The target is a bacterial SnoaL-like domain-containing protein: MNRATFDDYIARFNARDASAFEDYIADDMEMLNGALRFTGVAGMKDHYQNKIWPDFDERLNPLRFIGNDAHVAIEMRTEFEALADNPDTLFGAVRKGEMFVYHGLIMYDLRDGRFTKIQVAYNSFTNIKLDGTEIEMGLPH

The starting binder is an antibody Fv: VH: EVQLQQSGVELVRAGSSVKMSCKASGYTFIYDIMNWVKQRPGQGLEWIGYNNPLVGEIAYNEKFKGKTTLTVDKSSSTAYMQLRSLTSEDSAVYFCARRPLFITGEYKEYWGQGTTLTVSS VL: DIQMTQIPSSLSASLGDRVSISCRASQDIRNRLNWYQQKPDGTIKLLIYFASNLQSGVPSRFSGSGSGTDYSLTISNLEQEDIATYFCQQTSALPFTFGGGTKLEIK

This is the structural model for those sequences.
Amino acid sequence: MNRATFDDYIARFNARDASAFEDYIADDMEMLNGALRFTGVAGMKDHYQNKIWPDFDERLNPLRFIGNDAHVAIEMRTEFEALADNPDTLFGAVRKGEMFVYHGLIMYDLRDGRFTKIQVAYNSFTNIKLDGTEIEMGLPH
Amino acid sequence: EVQLQQSGVELVRAGSSVKMSCKASGYTFIYDIMNWVKQRPGQGLEWIGYNNPLVGEIAYNEKFKGKTTLTVDKSSSTAYMQLRSLTSEDSAVYFCARRPLFITGEYKEYWGQGTTLTVSS
Amino acid sequence: DIQMTQIPSSLSASLGDRVSISCRASQDIRNRLNWYQQKPDGTIKLLIYFASNLQSGVPSRFSGSGSGTDYSLTISNLEQEDIATYFCQQTSALPFTFGGGTKLEIK
Repeated sequence: MNRATFDDYIARFNARDASAFEDYIADDMEMLNGALRFTGVAGMKDHYQNKIWPDFDERLNPLRFIGNDAHVAIEMRTEFEALADNPDTLFGAVRKGEMFVYHGLIMYDLRDGRFTKIQVAYNSFTNIKLDGTEIEMGLPH
Repeated sequence: EVQLQQSGVELVRAGSSVKMSCKASGYTFIYDIMNWVKQRPGQGLEWIGYNNPLVGEIAYNEKFKGKTTLTVDKSSSTAYMQLRSLTSEDSAVYFCARRPLFITGEYKEYWGQGTTLTVSS
Repeated sequence: DIQMTQIPSSLSASLGDRVSISCRASQDIRNRLNWYQQKPDGTIKLLIYFASNLQSGVPSRFSGSGSGTDYSLTISNLEQEDIATYFCQQTSALPFTFGGGTKLEIK
């Protein structure tokens, strides 16, 4: 997969366009993100449409890219902005406008132009409070 | 396998204090939000508060705010709840329940077995 | 505080029955609703989170539905092990609050 094709996936992901999952995700795709596990297009839709996007504006920003027909690897910075005050989100209690910033690596395995595995490893996961205070929340796993 | 082990039965006099524990095993404690819940005999459940040790956030139900103190010891993976100025109204079973900060597609919440507190007059 | 009204307070049913438990919130809770089972020995476990999501290891005869202020737990094909008290909980606003519980018995 070349950079231009990968950038189409990212642009649609960042636009909350779940139709991108139908185009880029294999039915047997395996997600590995810390303790998070799910499979396929149905898993992607459930996770993002029901658990992330209702609460956060998530923006995935590729910083570095290496790709071929079998793999894509990126260094990335992902931002989550809380859309409302909410005491029960995947990241705990949040205030509107509060930020969570994830920095790390993603490996994508490919078959016929579709992702068959997405593996996420992060160096940091930082909560940026409304007053600008930064709290390191994650340890790499 | 994740397990929460709560401290044993407490029999205490009115006016005193008690500190009960909830120890986690089988995982790294610092990623969990620890909730505390009260159940009086034959009655429903009341949420006391939570402690999020990763960000140092503690929230209390206002009903318990002057009554309780929630703390954690990250090095021993143990959460604590202290109850002060005990009365008969504090006689109950107290549960701890962990909620993972990084939720999988399988939302797994684990409960301790409960600590029974009996306050004698 | 958000009041959670749970109906019925007790329920008697036969093995194999389909039963439903109602939970109503005093305001919109945006599907931030959990269902819990408390067995007769006092142990508690989560059944359903975010109104309709089944926790892993929970039998598929349990299901959750609803939105806004009105939610329900359904148990299909009732089994002996389902004898318990069931609680709903809202997590939309602090303090988190529970329904009054529904005690399920097999006749």

HC and LC mark the antibody's heavy and light chains, each numbered sequentially, and residues without either mark belong to the target. The site spans a loop from N86 to A93, a helix bearing K51 and D55, and a largely hydrophobic patch around F125, I135 and M137. At the start, HC R99, LC R32 and LC T91 meet D88, while the HC loops rest against L90 and the patch.

All structures and outcomes here come from computation, with nothing measured by experiment. Each candidate is compared with the template, the best design so far.

Which way does HC V55L + HC L101R move binding? Sharply downward, by prediction, so the template stays. HC V55 lay against I135 and HC L101 against M137, but the candidate cannot be placed reliably on the target. A charged arginine plausibly suits this greasy surface poorly, though the larger leucine at HC 55 could share the blame.

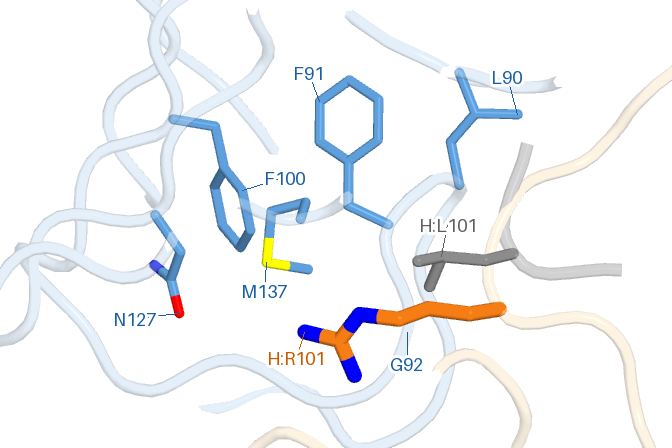
HC L101R is shown near L90, F91 and M137, with the old side chain gray, the new one orange and target residues blue. Throughout, dashed lines are the polar contacts of just the one model drawn; the description keeps to bonds found in a majority of the models.

Would HC F102M + LC Y49L make the binder better or worse? Much worse, the prediction says, and no dependable pose emerges. HC F102 packed against F125, while LC Y49 only grazed K51. Both swaps trade a flat aromatic ring for an aliphatic side chain, and their costs cannot be separated.

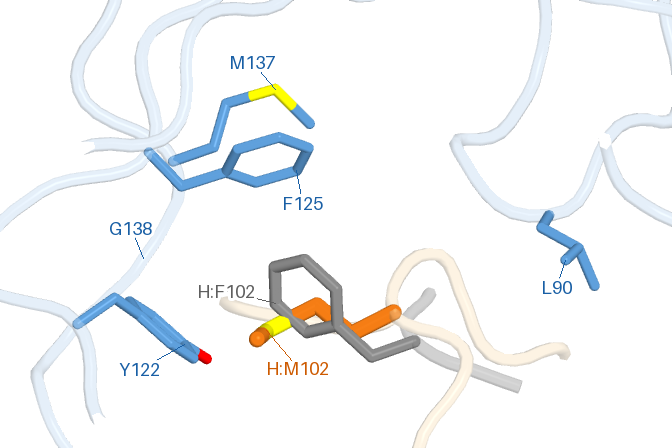
HC F102M is overlaid on the template's pose near L90, F125 and M137.

Does HC L101F + LC T91S improve recognition of the target? No, predicted recognition is about the same, and the template is kept. HC F101 reaches F91 and F125 as well as M137, and LC S91 preserves threonine's hydrogen bond to D88. Elsewhere, HC I103 gains Y122 and LC F50 gains K51, but HC R99 loses its hydrogen bond to the T89 backbone. Gains and losses may cancel.

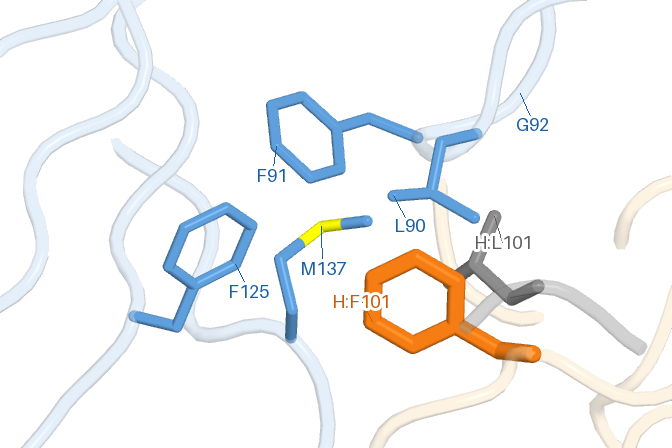
HC L101F is shown with F91, F125 and M137.

In which direction does HC Y50W + HC R99D shift binding? Predicted binding falls steeply, leaving the pose uncertain. HC Y50 merely brushed A93, whereas HC R99 formed a salt bridge with D88 and a hydrogen bond to the T89 backbone. Aspartate would face D88 with a like charge, making it the likelier culprit, although the bulky tryptophan may contribute.

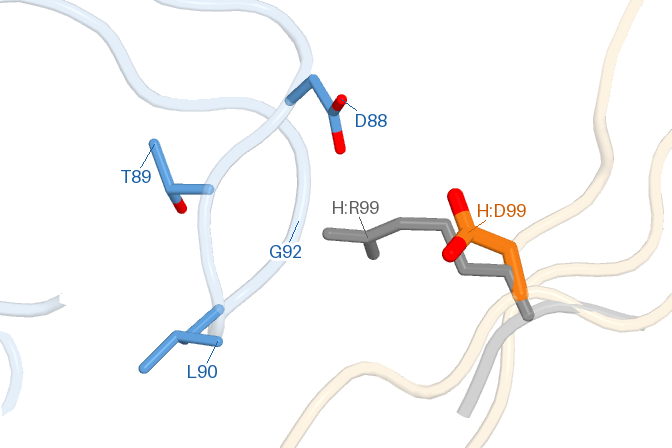
HC R99D is overlaid on the template's pose beside D88, T89 and L90.

Suppose the swaps are HC P100R + LC S52N: is the binder better or worse? It is predicted to bind better, and this candidate becomes the template. Neither position touches the target steadily, before or after, so their contacts do not explain the gain. Replacing a rigid proline might let the HC CDR3 loop settle differently, but neither swap is tested alone.

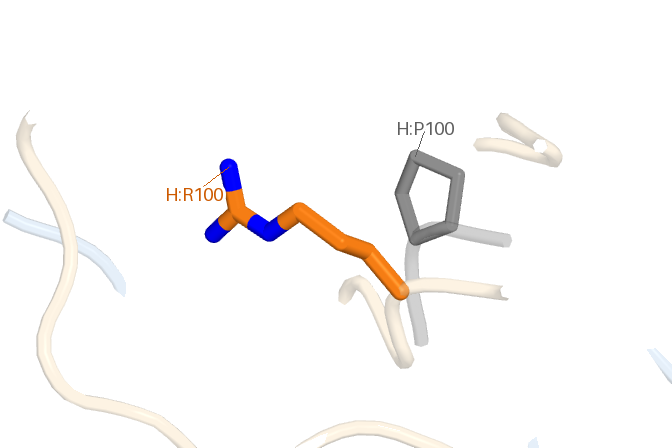
HC P100R is shown with no target residue close enough to draw.

Is the target recognized better with LC R32N? No, modelled recognition is far worse, with no trustworthy placement of the antibody. LC R32 made a salt bridge with D55, lay against D88 and hydrogen-bonded to its backbone. Asparagine is polar but shorter and neutral. This lone swap suggests that reach and positive charge matter between these acidic residues.

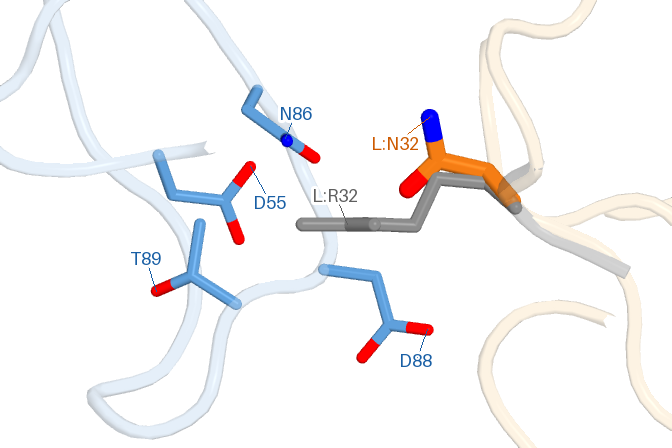
LC R32N is overlaid on the template's pose near D55, N86 and D88.

Does binding go up or down with HC Y107T + LC R32E? It is predicted to go down, and the antibody adopts a different pose. In the template, HC Y107 hydrogen-bonds to D88 and packs against D88 and L90; threonine only skims G132 and E134. LC E32 abandons D55 and D88 for a salt bridge with K129, close to the like-charged E98. Reversing the charge probably disfavors the original site, though HC 107 loses its hold too. The template stands.

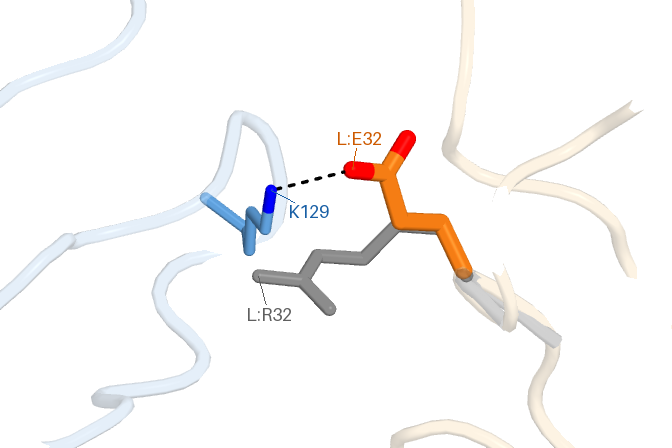
LC R32E is shown beside K129, with the old binder overlaid on the new pose.

Would HC I103V + HC G105V help or hurt? Neither, as predicted binding hardly moves, and the swaps are dropped. HC I103 lay against Y102, Y122, F125 and P140, with a backbone hydrogen bond to Y102; the smaller valine holds no lasting contact. HC V105 rests on L36, which HC T104 releases. That new packing may offset the losses, or the loop tip may simply be forgiving.

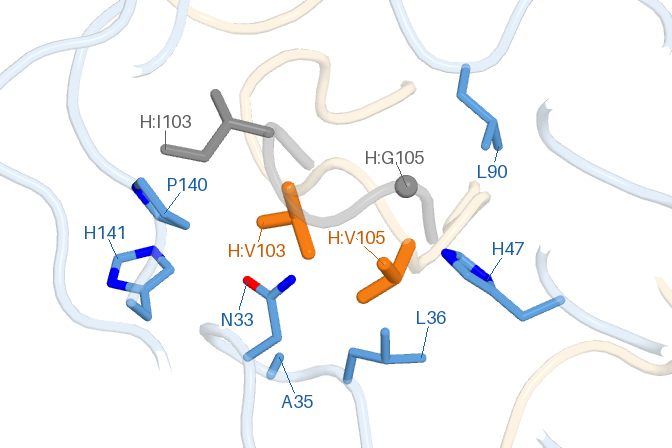
HC I103V + HC G105V is shown near L36, L90 and P140.

Does HC L101W + HC I103E confer better recognition? No, computed recognition worsens. Tryptophan extends the contact at HC 101 from F91 to F125 and M137, but HC E103 gives up isoleucine's contacts and HC T104 leaves L36. Since the candidate with HC V103 lost those contacts without a net penalty, the trouble may be a charge among hydrophobic residues, or tryptophan's bulk.

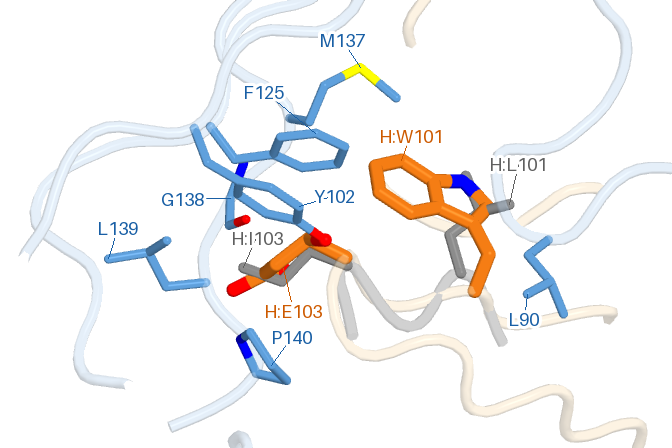
HC L101W + HC I103E is shown with Y102, F125, M137 and P140.

Where does LC R30Y + LC R32N take binding? Far downward in the prediction, and the complex has no reliable arrangement. LC R30 only brushed D85 and N86, while LC R32 engaged D55 and D88. LC R32N already did comparable damage alone, so tyrosine offers no rescue, and its own effect remains hidden.

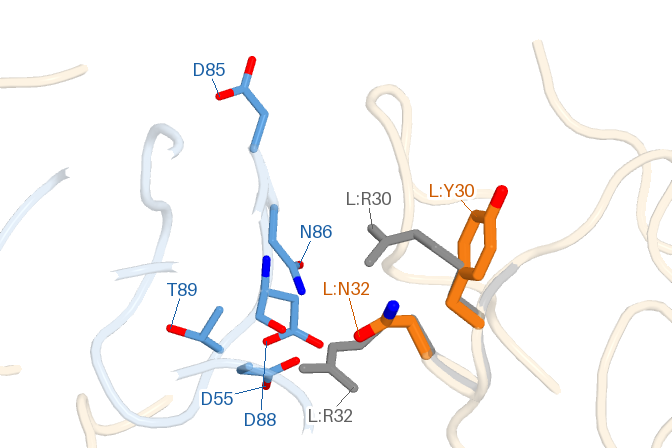
LC R30Y + LC R32N is overlaid on the template's pose near D55, D85, N86 and D88.

Would HC L101F by itself make a better or a worse binder? Neither, according to the model, so leucine stays. Phenylalanine keeps the contact with F91 and adds G92 and M137. Either hydrophobic side chain seems adequate here, and touching more of the target does not automatically improve a design.

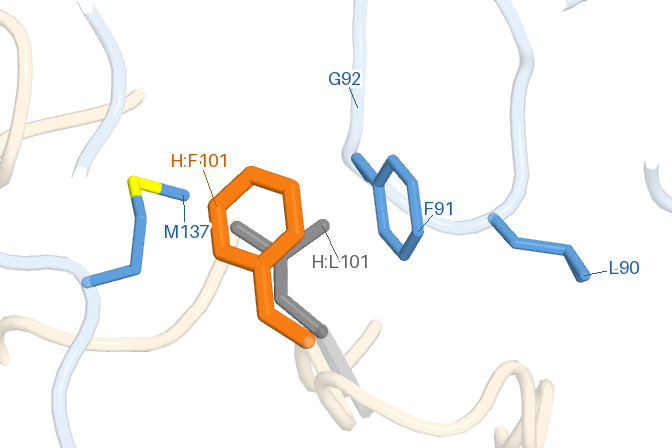
HC L101F is shown with F91, G92 and M137.

Does recognition improve with HC R99V? No, it is expected to worsen greatly, and no convincing pose remains. Valine can supply neither the salt bridge to D88 nor the side-chain hydrogen bond to the T89 backbone. Because this swap comes alone and adds no negative charge, it suggests that losing arginine could account for the earlier result with HC D99, even without repulsion.

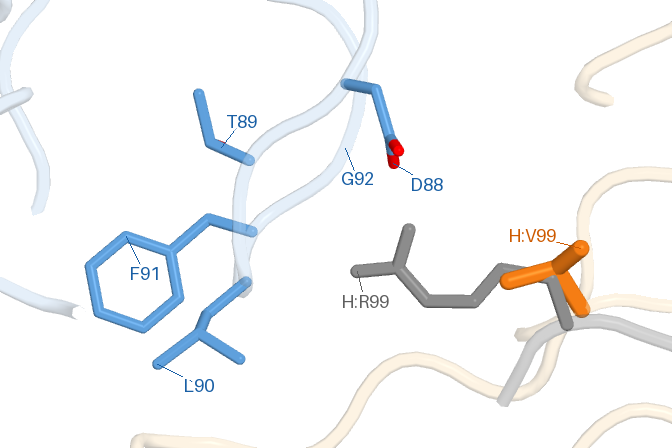
HC R99V is shown beside D88, T89 and L90.

In which direction does LC Y49M push binding? Predicted binding deteriorates. In the current template this framework tyrosine hydrogen-bonds to K51, whereas methionine has no hydroxyl and makes no steady contact. LC R32 also stops packing on D88, LC F50 on T89 and HC T104 on L36, although HC F102 gains packing and a backbone hydrogen bond with L90. Tyrosine may both hold K51 and brace its neighbors, which would also fit the poor showing of the pair containing LC Y49L.

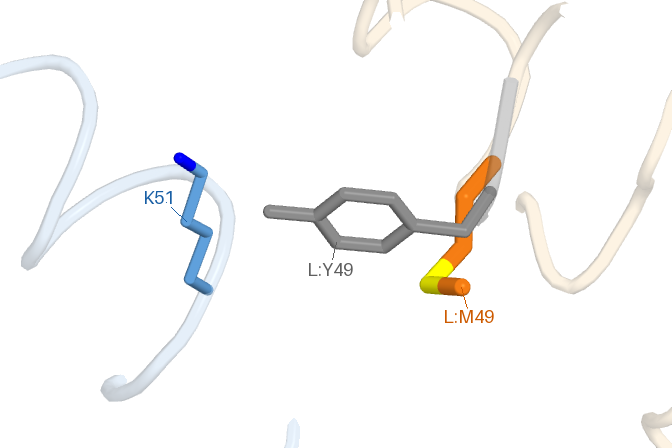
LC Y49M is shown next to K51.

Would the binder be better or worse with HC F29S? It is predicted to be neither, and the template is unchanged. Neither side chain at HC 29 engages the target consistently. Farther off, HC F102 picks up H47 and L90, including a backbone hydrogen bond to the latter, while HC T104 leaves L36. These rearrangements bring no net benefit.

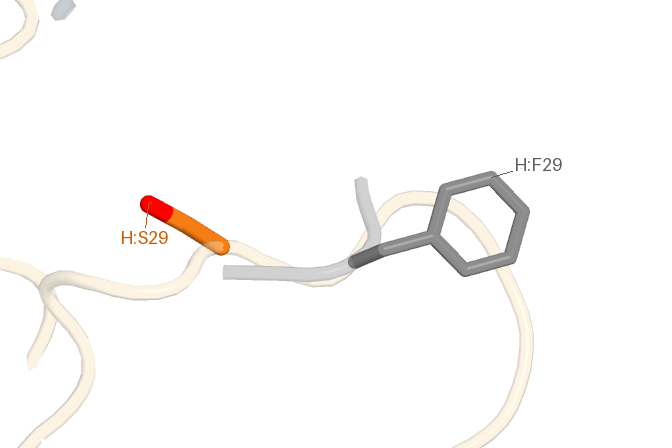
HC F29S is shown with the old binder overlaid on the new pose and no target residue near enough to draw.

Does LC F50W sharpen recognition of the target? Yes, predicted recognition improves, and the swap is carried forward. Phenylalanine packed against T89 and L90; tryptophan keeps both, extends onto D88 and hydrogen-bonds to it. Its larger ring and indole NH plausibly suit a spot where an acidic residue adjoins a hydrophobic one. The gain comes even though HC T104 lets go of L36 and LC N53 of K51.

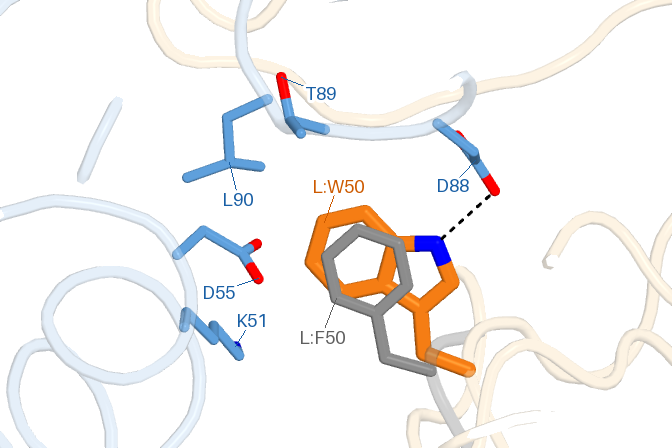
LC F50W is shown with K51, D55, D88, T89 and L90.

The best design overall carries HC P100R + LC S52N + LC F50W. It has a confidently modelled interface and is predicted to bind far better than the starting antibody: VH: EVQLQQSGVELVRAGSSVKMSCKASGYTFIYDIMNWVKQRPGQGLEWIGYNNPLVGEIAYNEKFKGKTTLTVDKSSSTAYMQLRSLTSEDSAVYFCARRRLFITGEYKEYWGQGTTLTVSS VL: DIQMTQIPSSLSASLGDRVSISCRASQDIRNRLNWYQQKPDGTIKLLIYWANNLQSGVPSRFSGSGSGTDYSLTISNLEQEDIATYFCQQTSALPFTFGGGTKLEIK

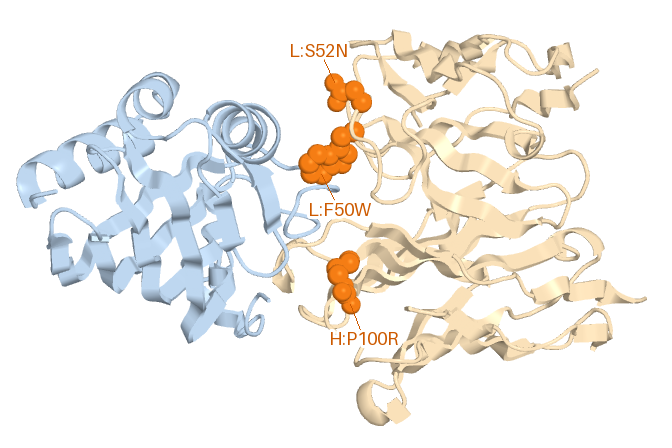
The final complex shows the target in pale blue, the binder in pale orange and the side chains that differ from the start as orange spheres.

What does this target want from a binder? The predictions favor one built around D88 and its loop. That means arginine at HC 99 for D88 and the T89 backbone, arginine at LC 32 for D55 and the D88 backbone, and tryptophan at LC 50 to combine packing with a hydrogen bond. A small hydroxyl side chain suits LC 91, and tyrosine is preferred at LC 49. HC R100 and LC N52 are favored as a pair, for reasons that remain unclear.

Around this polar center, the modelled interface relies on hydrophobic side chains: LC L94 and LC F96 on P87, HC F102 on L90, HC I103 on F125 and P140, and HC L54 and HC V55 on M137 and I135. Only some of these are probed, and extra bulk at HC 101 brings no predicted gain. Above all, the predictions argue against neutralizing or reversing the arginines at HC 99 and LC 32. More tentatively, since the evidence comes from paired swaps, they discourage charges at HC 101 and HC 103 and removing the ring at HC 102.